The target was an ArsR family transcriptional regulator from Anoxynatronum.

Target sequence: MPHNSDNTTMIQLQQAADLLKAMGHPVRLCILKRLTDRGVTNVQQLQHCLSVPQSTVSQHLAVLRNAGIIQGQRQGLEIHYQIIHPQVPALIHQLQLSMNDDSSP

Starting nanobody, numbered sequentially along the chain: QVQLVESGGGLVQVGGSLRLSCVVSGSISKLELMGWYRQAPGKRREMVADIYDNGITYYAGSVKGRFTISRDNAKKTSYLQMNNVKPEDTGVYYCRLIVKEVYWGQGTQVTVSS

The predicted pose of the binder on its target:
């Protein structure tokens, strides 16, 4: 087994592990499920996940942003978030999460 | 620069069919995740379907069994075949592309009439 092949495999495994660690929290999974379902959303719309304060949502958004999973874009006084990691929607789909949703804006 | 252009929207009767297309143009070599979202007036944008470059697909529960997403990698195009349409399918349909960045089209209107 070539050492170059082993090194490339370990890098891929480390990147996958880092992705999973960044996703591995109930609040962050809720955030990612909402973003998968809606494509784009803001912090106020995310606060209903697990009934947590806005400051807690913002801390978890920072973890996801720093991990390269989501991107925030300021629009006036709000920041709008979207998933930018192509593998994350598939992971969320496979978890088959069901969540109560407010169908009204 | 990358652009996504939707087409195929319009008026369709309840129970009818419509096919939407999304063409990706610009200097982009890998179209990893293509998808369709929709937004009705006064509602949040919602996922409809996703398709990966390896052909794996995912659907929202509300459209599963009625809609089919497909892609033609050579034409850089995704398709949404909408069958047995219902009034709740009315809205603006957006295509989306994710390749470590996210791109959206401008949307195409689908109106379902009785």

All structures and effects on binding described here were computed, and none was tested experimentally.

The first step was D50A/Y52H, in the nanobody's CDR2. Asp50 hydrogen-bonded to the target's His93, while Tyr52 lay against the target's Pro86 and Ala90 and hydrogen-bonded to their backbone. Benchmarked against the starting design, our initial baseline, the variant ranked far lower for predicted binding. It had no reliable pose. Alanine has no polar side chain and histidine has less reach than tyrosine, so two anchors may have gone at once.

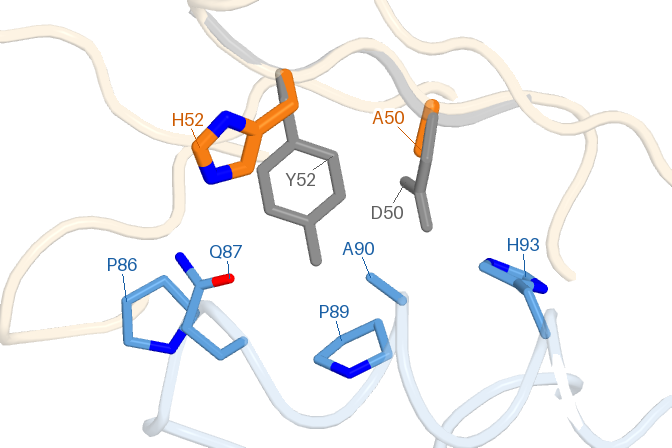
D50A/Y52H laid onto the earlier pose near target Pro86, Ala90 and His93, with old side chains gray, new ones orange and target residues blue. Only one of the repeated predictions is pictured each time, with dashes for its possible hydrogen bonds; a bond that most other predictions lack is treated as absent in the text.

Next came I98V/E101V/V102Q, in CDR3. Ile98 rested on the target's Ile84 and Pro86, Glu101 grazed Ile84, and Val102 sat against Gln82. Scoring placed the variant far below the baseline for predicted binding. The model could not settle on a complex. Shortening Ile98 may have weakened a hydrophobic contact, but the three replacements could not be separated.

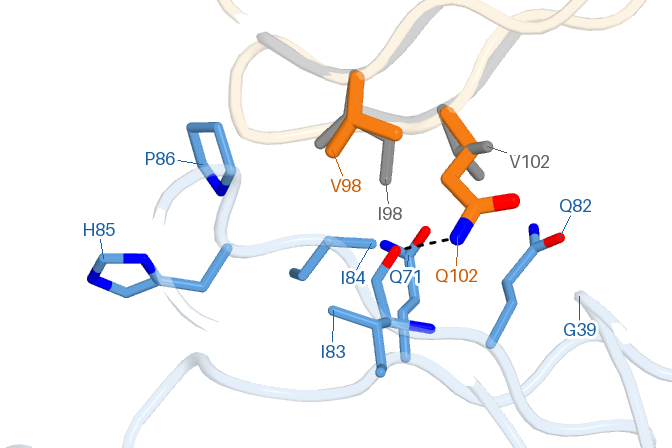
I98V and V102Q beside target Gln82, Ile84 and Pro86.

The following step, D50L, changed only the aspartate that hydrogen-bonded to the target's His93. It was expected to make binding weaker. Leu50 only brushed the target's Pro89, and the nanobody's Met47 lost its contact with His93, although its Arg96 gained a hydrogen bond to the backbone of target Gly39. The histidine apparently needed a polar partner, which leucine could not supply.

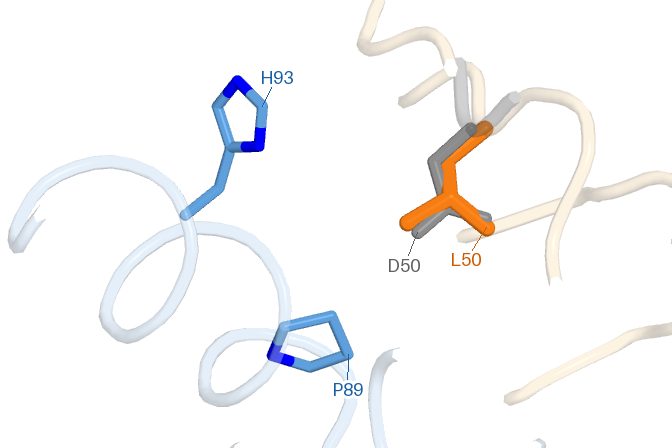
D50L with target Pro89 and His93.

Y52W enlarged the CDR2 ring that covered the target's Pro86 and Ala90 and bonded to their backbone. Against the baseline, it ranked about equally for predicted binding. Trp52 kept the hydrogen bond to Pro86, lost the one to Ala90, and spread over Pro89, Ala90 and His93. The nanobody's Leu33 and Ile98 gained contacts while Met47 and Tyr58 lost some. The gains and losses seemed to cancel, and tyrosine stayed.

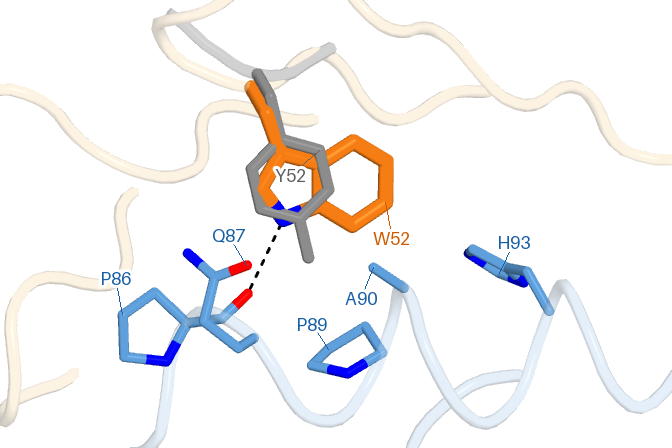
Y52W among target Pro86, Pro89, Ala90 and His93.

With K100R we returned to CDR3, where Lys100 made a backbone-to-backbone hydrogen bond with the target's Ile84. Scoring put the variant above the baseline for predicted binding. Arg100 kept that bond, added one to the target's His85, and lay along His85 and Pro86. Its broad, flat guanidinium group probably made use of a surface that lysine had left free. This became the baseline.

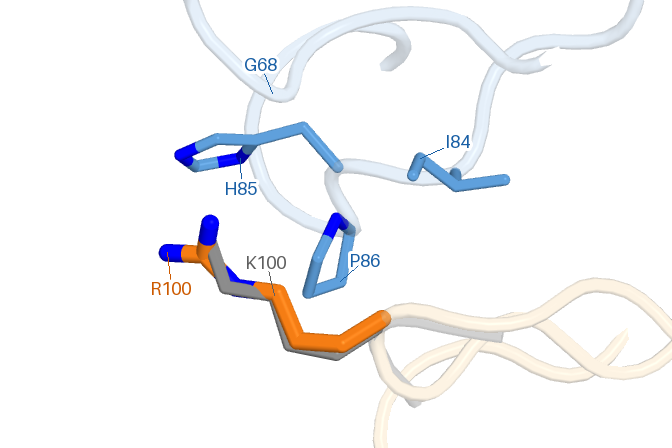
K100R next to target Ile84, His85 and Pro86.

R96I/E101L made two charged CDR3 residues hydrophobic. Arg96 had no consistent contact with the target, and Glu101 only skimmed its Ile84. Adding the pair was predicted to make binding much weaker. No trustworthy pose emerged, which such sparse contacts did not explain. The charged residues may have helped to shape the loop.

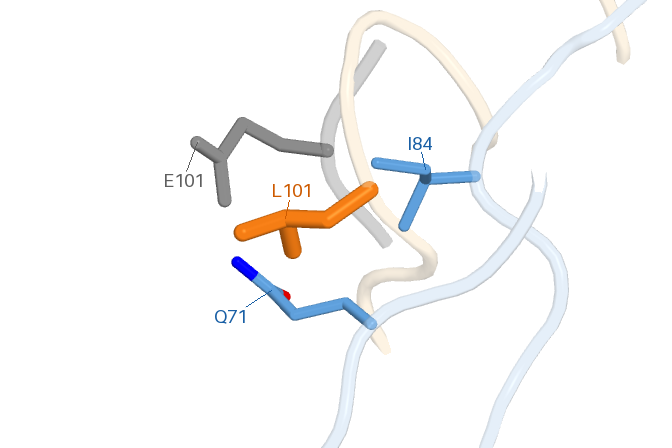
E101L laid onto the earlier pose near target Gln71 and Ile84.

The next step was L33Y/I98M/V102W. Leu33, in CDR1, touched the target's Pro89, while in CDR3 Ile98 nestled against Ile83, Ile84 and Pro86, and Val102 against Gln82 and Ile84. Compared with the baseline, the variant ranked far lower for predicted binding. Its placement on the target was uncertain. Two bulky rings and a longer, more flexible chain may have been more than this surface could accommodate.

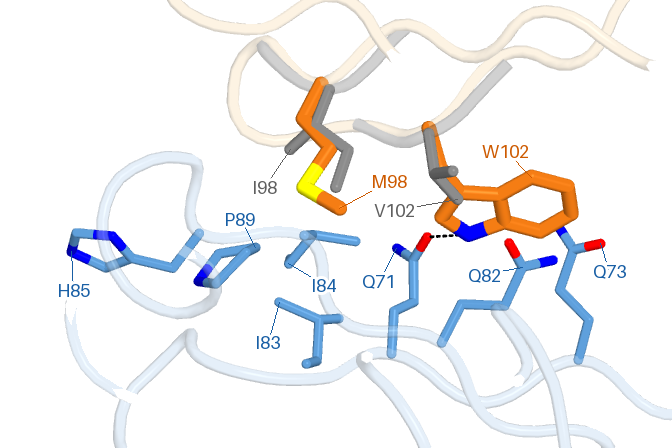
I98M and V102W near target Gln82, Ile83 and Ile84.

E32P/R100F changed two residues flanking the target's Pro86. Glu32, in CDR1, leaned on that proline, and Arg100 touched it while hydrogen-bonding to Ile84 and His85. Scoring placed the pair above the baseline for predicted binding. Pro32 still met Pro86. Phe100 gave up the hydrogen bond to His85 but kept the backbone bond to Ile84 and covered His85 and Pro86, and the nanobody's Ile98 now reached His85 too. Nonpolar rings may have suited this patch, or proline may have stiffened CDR1. Both replacements were carried forward.

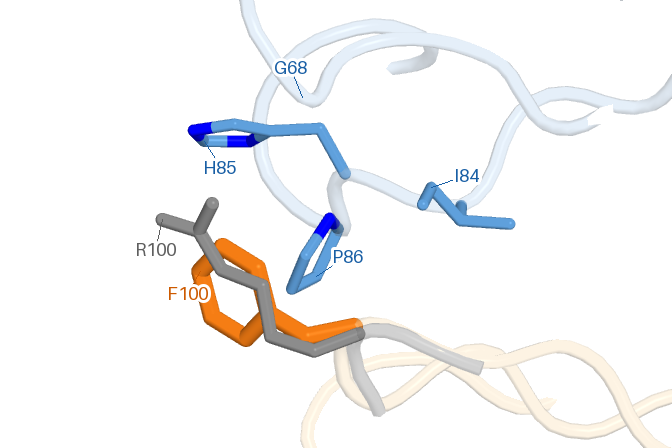
R100F beside target Ile84, His85 and Pro86.

V99A/V102I altered two CDR3 valines. Val99 lightly touched the target's Ile84 and Pro86, and Val102 rested on Gln82. These replacements were expected to weaken binding. Ala99 only grazed Ile84, and Ile102 reached both Gln82 and Ile84. However, the nanobody's Phe100 lost its backbone bond to Ile84, and both it and Ile98 lost contact with His85. The loop had probably shifted, at a cost greater than the added contact repaid.

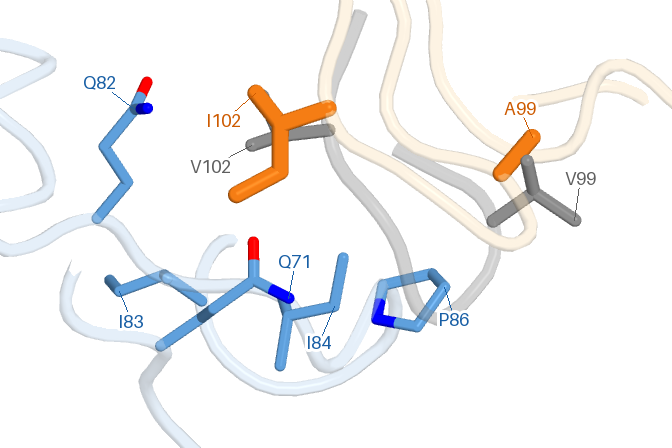
V99A and V102I with target Gln82, Ile84 and Pro86.

Then came L33Y/Y58T. Leu33 sat against the target's Pro89, and Tyr58, in CDR2, lay across Ala90 and His93 and hydrogen-bonded to Gln94. Benchmarked against the baseline, this variant ranked far lower for predicted binding. It yielded no dependable complex. Threonine was probably too short to span that stretch of helix, though tyrosine at 33 may also have crowded Pro89.

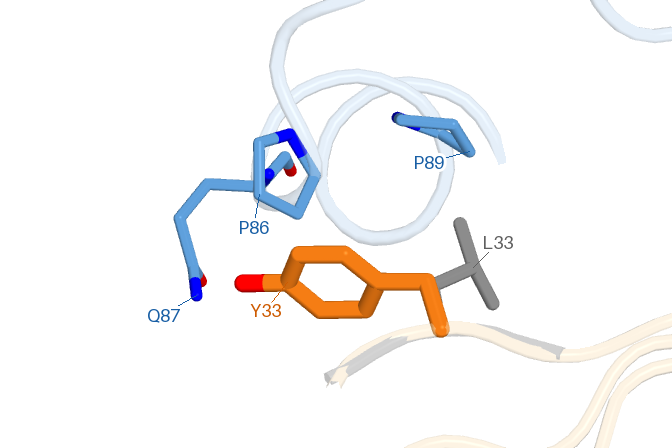
L33Y laid onto the earlier pose near target Pro86, Gln87 and Pro89.

Y58A/F100I removed two aromatic rings. Tyr58 engaged the target's Ala90, His93 and Gln94, while Phe100 covered His85 and Pro86 and bonded through its backbone to Ile84. Scoring put the variant far below the baseline for predicted binding. Its pose was unresolved. Alanine would have left the helix uncovered, and a β-branched isoleucine might have strained CDR3, so either could have been responsible.

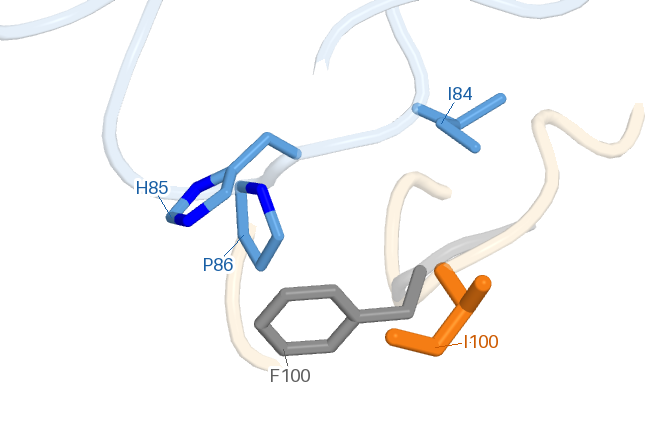
F100I laid onto the earlier pose beside target Ile84, His85 and Pro86.

The single replacement V102A trimmed the CDR3 valine that rested on the target's Gln82. It was predicted to make binding much weaker. The model found no convincing pose. In this version of the loop, valine's two methyl groups seemed to matter, perhaps for holding CDR3 against the target's strand.

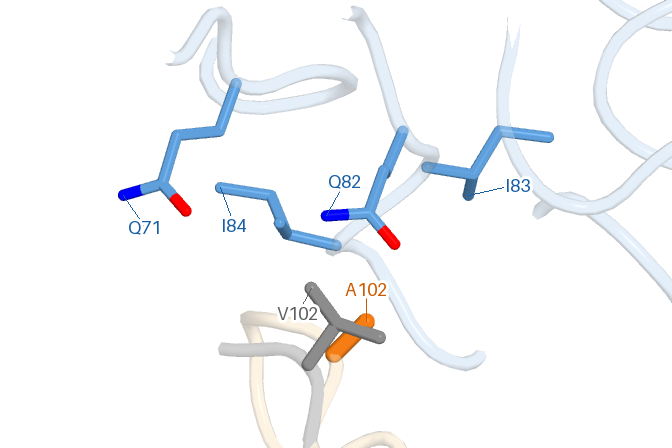
V102A laid onto the earlier pose near target Gln82, Ile83 and Ile84.

P32D/Y52L/F100T reached into all three CDRs. Pro32, Tyr52 and Phe100 each touched the target's Pro86. Tyr52 also bonded to the backbone of Pro86 and Ala90, and Phe100 to that of Ile84. Against the baseline, the variant ranked far lower for predicted binding. Asp32 still met Pro86, but Leu52 touched only Ala90 and Thr100 merely brushed Ile84. The nanobody's Met47 and Ile98 lost their contacts with His93 and His85, respectively. Losing the hydrogen bonds to the target's backbone probably explained much of the drop.

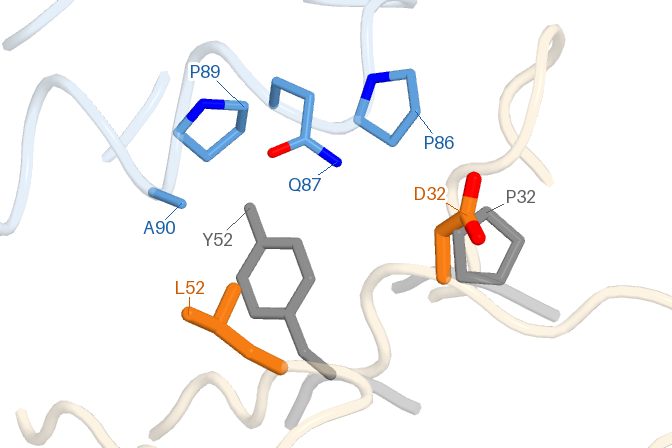
P32D and Y52L around target Pro86, Gln87 and Ala90.

L33Y/Y58H changed the leucine on the target's Pro89 and the tyrosine spanning its Ala90, His93 and Gln94. Scoring placed it far below the baseline for predicted binding. No reliable complex was obtained. Histidine kept a ring but may not have reached Gln94. Every variant with Tyr33 or without Tyr58 had now fared badly, although neither change had been tried alone.

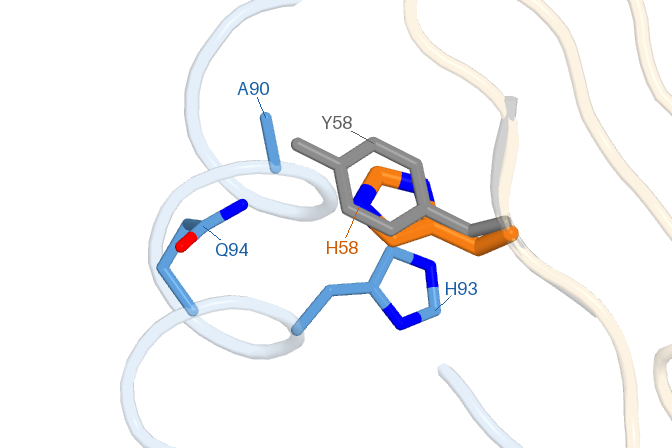
Y58H laid onto the earlier pose by target Ala90, His93 and Gln94.

I98F concerned the CDR3 isoleucine that fitted against the target's stretch from Ile83 to Pro86. This replacement was expected to make binding much weaker. The variant could not be placed with confidence. A rigid phenyl ring was probably the wrong shape for the site. Together with the valine and methionine variants, which carried other changes, this suggested that fit mattered more than hydrophobicity alone.

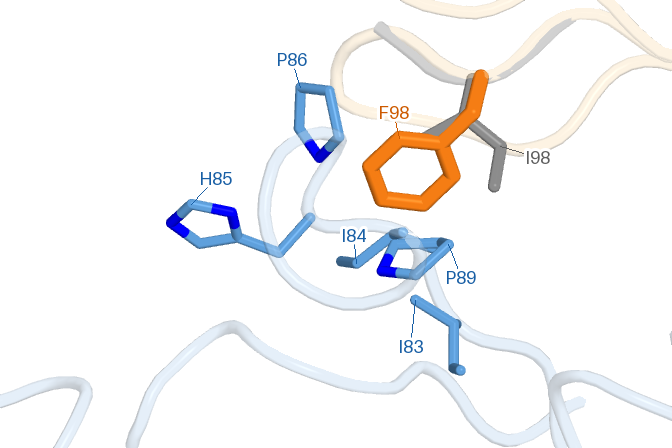
I98F against target Ile83, Ile84, His85 and Pro86.

P32E/F100K/V102S restored two starting residues and introduced a serine. Pro32 had touched the target's Pro86, Phe100 had engaged Ile84, His85 and Pro86, and Val102 had rested on Gln82. Compared with the baseline, the variant ranked lower for predicted binding. Glu32 hydrogen-bonded to the target's Gln87, Ser102 to Gln82, and the nanobody's Arg96 to Gln82 and Gly39. Lys100 kept only the backbone bond to Ile84. The extra polar contacts may have been worth little, since water competes for such bonds.

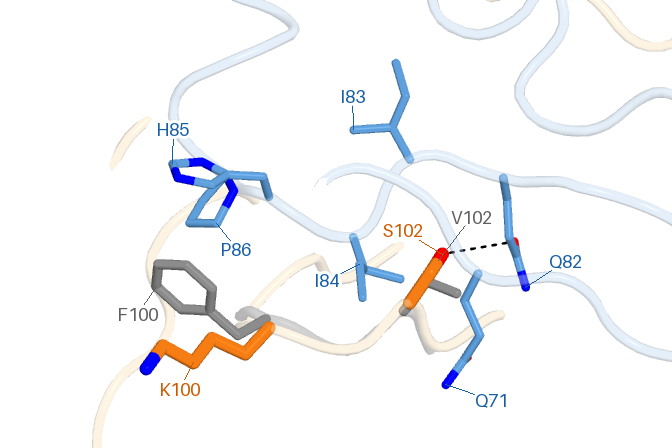
F100K and V102S near target Gln82, Ile84, His85 and Pro86.

V99T/F100G/V102A reworked CDR3. Val99 skimmed the target's Ile84 and Pro86, Phe100 bonded to the Ile84 backbone and covered His85 and Pro86, and Val102 sat on Gln82. Scoring put this variant above the baseline for predicted binding. Thr99 made the same light contacts, Gly100 kept only the backbone bond, and Ala102 still touched Gln82. The contacts did not explain the gain, and V102A alone had been very damaging. Glycine's freedom or threonine's hydroxyl may have let the loop settle more easily. All three entered the baseline.

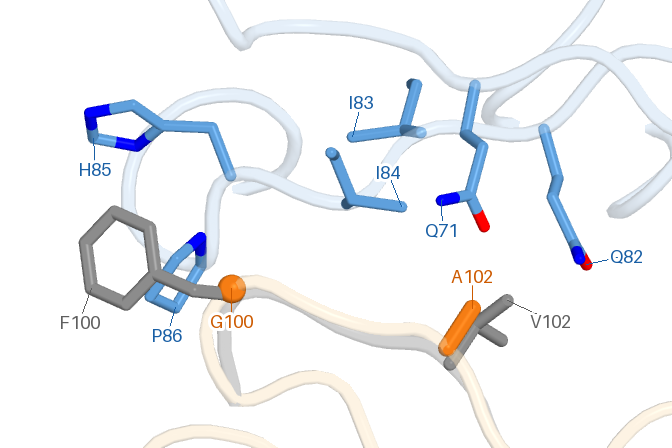
F100G and V102A beside target Gln82, Ile84, His85 and Pro86.

T99V/A102S changed the threonine that brushed the target's Ile84 and Pro86 and the alanine against its Gln82. The pair was predicted to make binding much weaker. It left no credible pose. Serine had been compatible with a bound pose in an earlier loop, and so had valine, which suggested that these CDR3 positions depended on their neighbors.

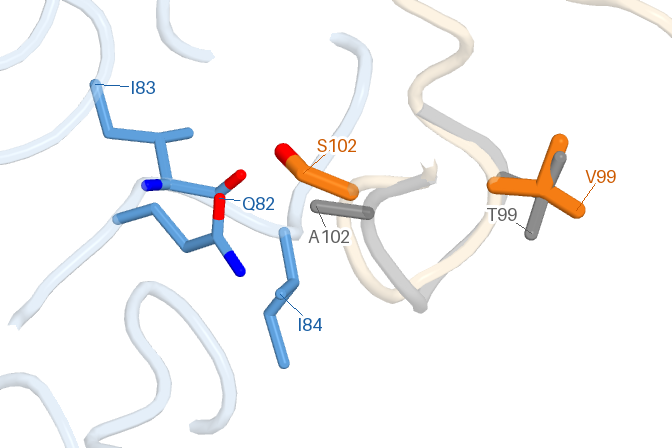
T99V/A102S laid onto the earlier pose near target Gln82, Ile83 and Ile84.

The best design therefore differed from the start by E32P/V99T/K100G/V102A. It ranked far higher than the start for predicted binding, and its interface was modeled with confidence.

Final sequence: QVQLVESGGGLVQVGGSLRLSCVVSGSISKLPLMGWYRQAPGKRREMVADIYDNGITYYAGSVKGRFTISRDNAKKTSYLQMNNVKPEDTGVYYCRLITGEAYWGQGTQVTVSS

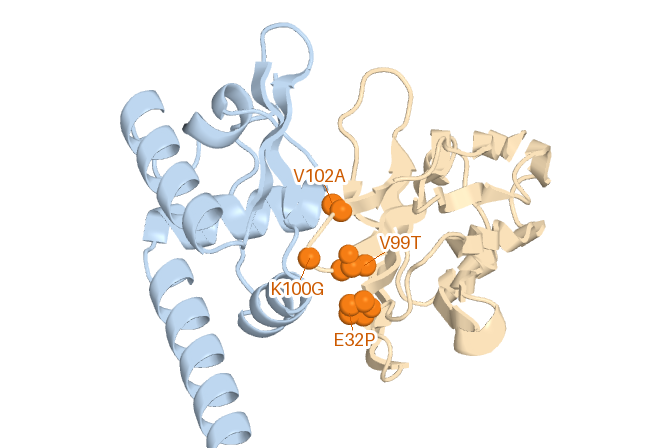
The final complex, with the target pale blue, the nanobody pale orange and the side chains that differ from the start as orange spheres.

So what did this target want from a binder? Along its helix from Pro89 to Gln94, the predictions favored keeping CDR2 intact: aspartate at 50 for His93, a large hydrogen-bonding aromatic at 52 for Pro86 and Ala90, and probably tyrosine at 58. Around the target's Pro86 and Pro89, they favored compact nonpolar side chains, namely Pro32, Leu33 and especially Ile98. The framework also contributed, though it was never varied: Tyr37, Arg44 and Met47 met the target's Thr36 to Gly39, and Trp104 met Gly39 and Gln82.

In CDR3, the predictions favored preserving the backbone hydrogen bond from position 100 to the target's Ile84, which arginine, phenylalanine and glycine all allowed. Thr99, Gly100 and Ala102 were favored as a set, and alanine at 102 was disfavored as a lone change. The predictions also argued against a hydrophobic residue at 50 and a bulky ring at 98. Less directly, they argued against a ring at 33, smaller side chains at 52 or 58, and removing the charges at 96 and 101 together.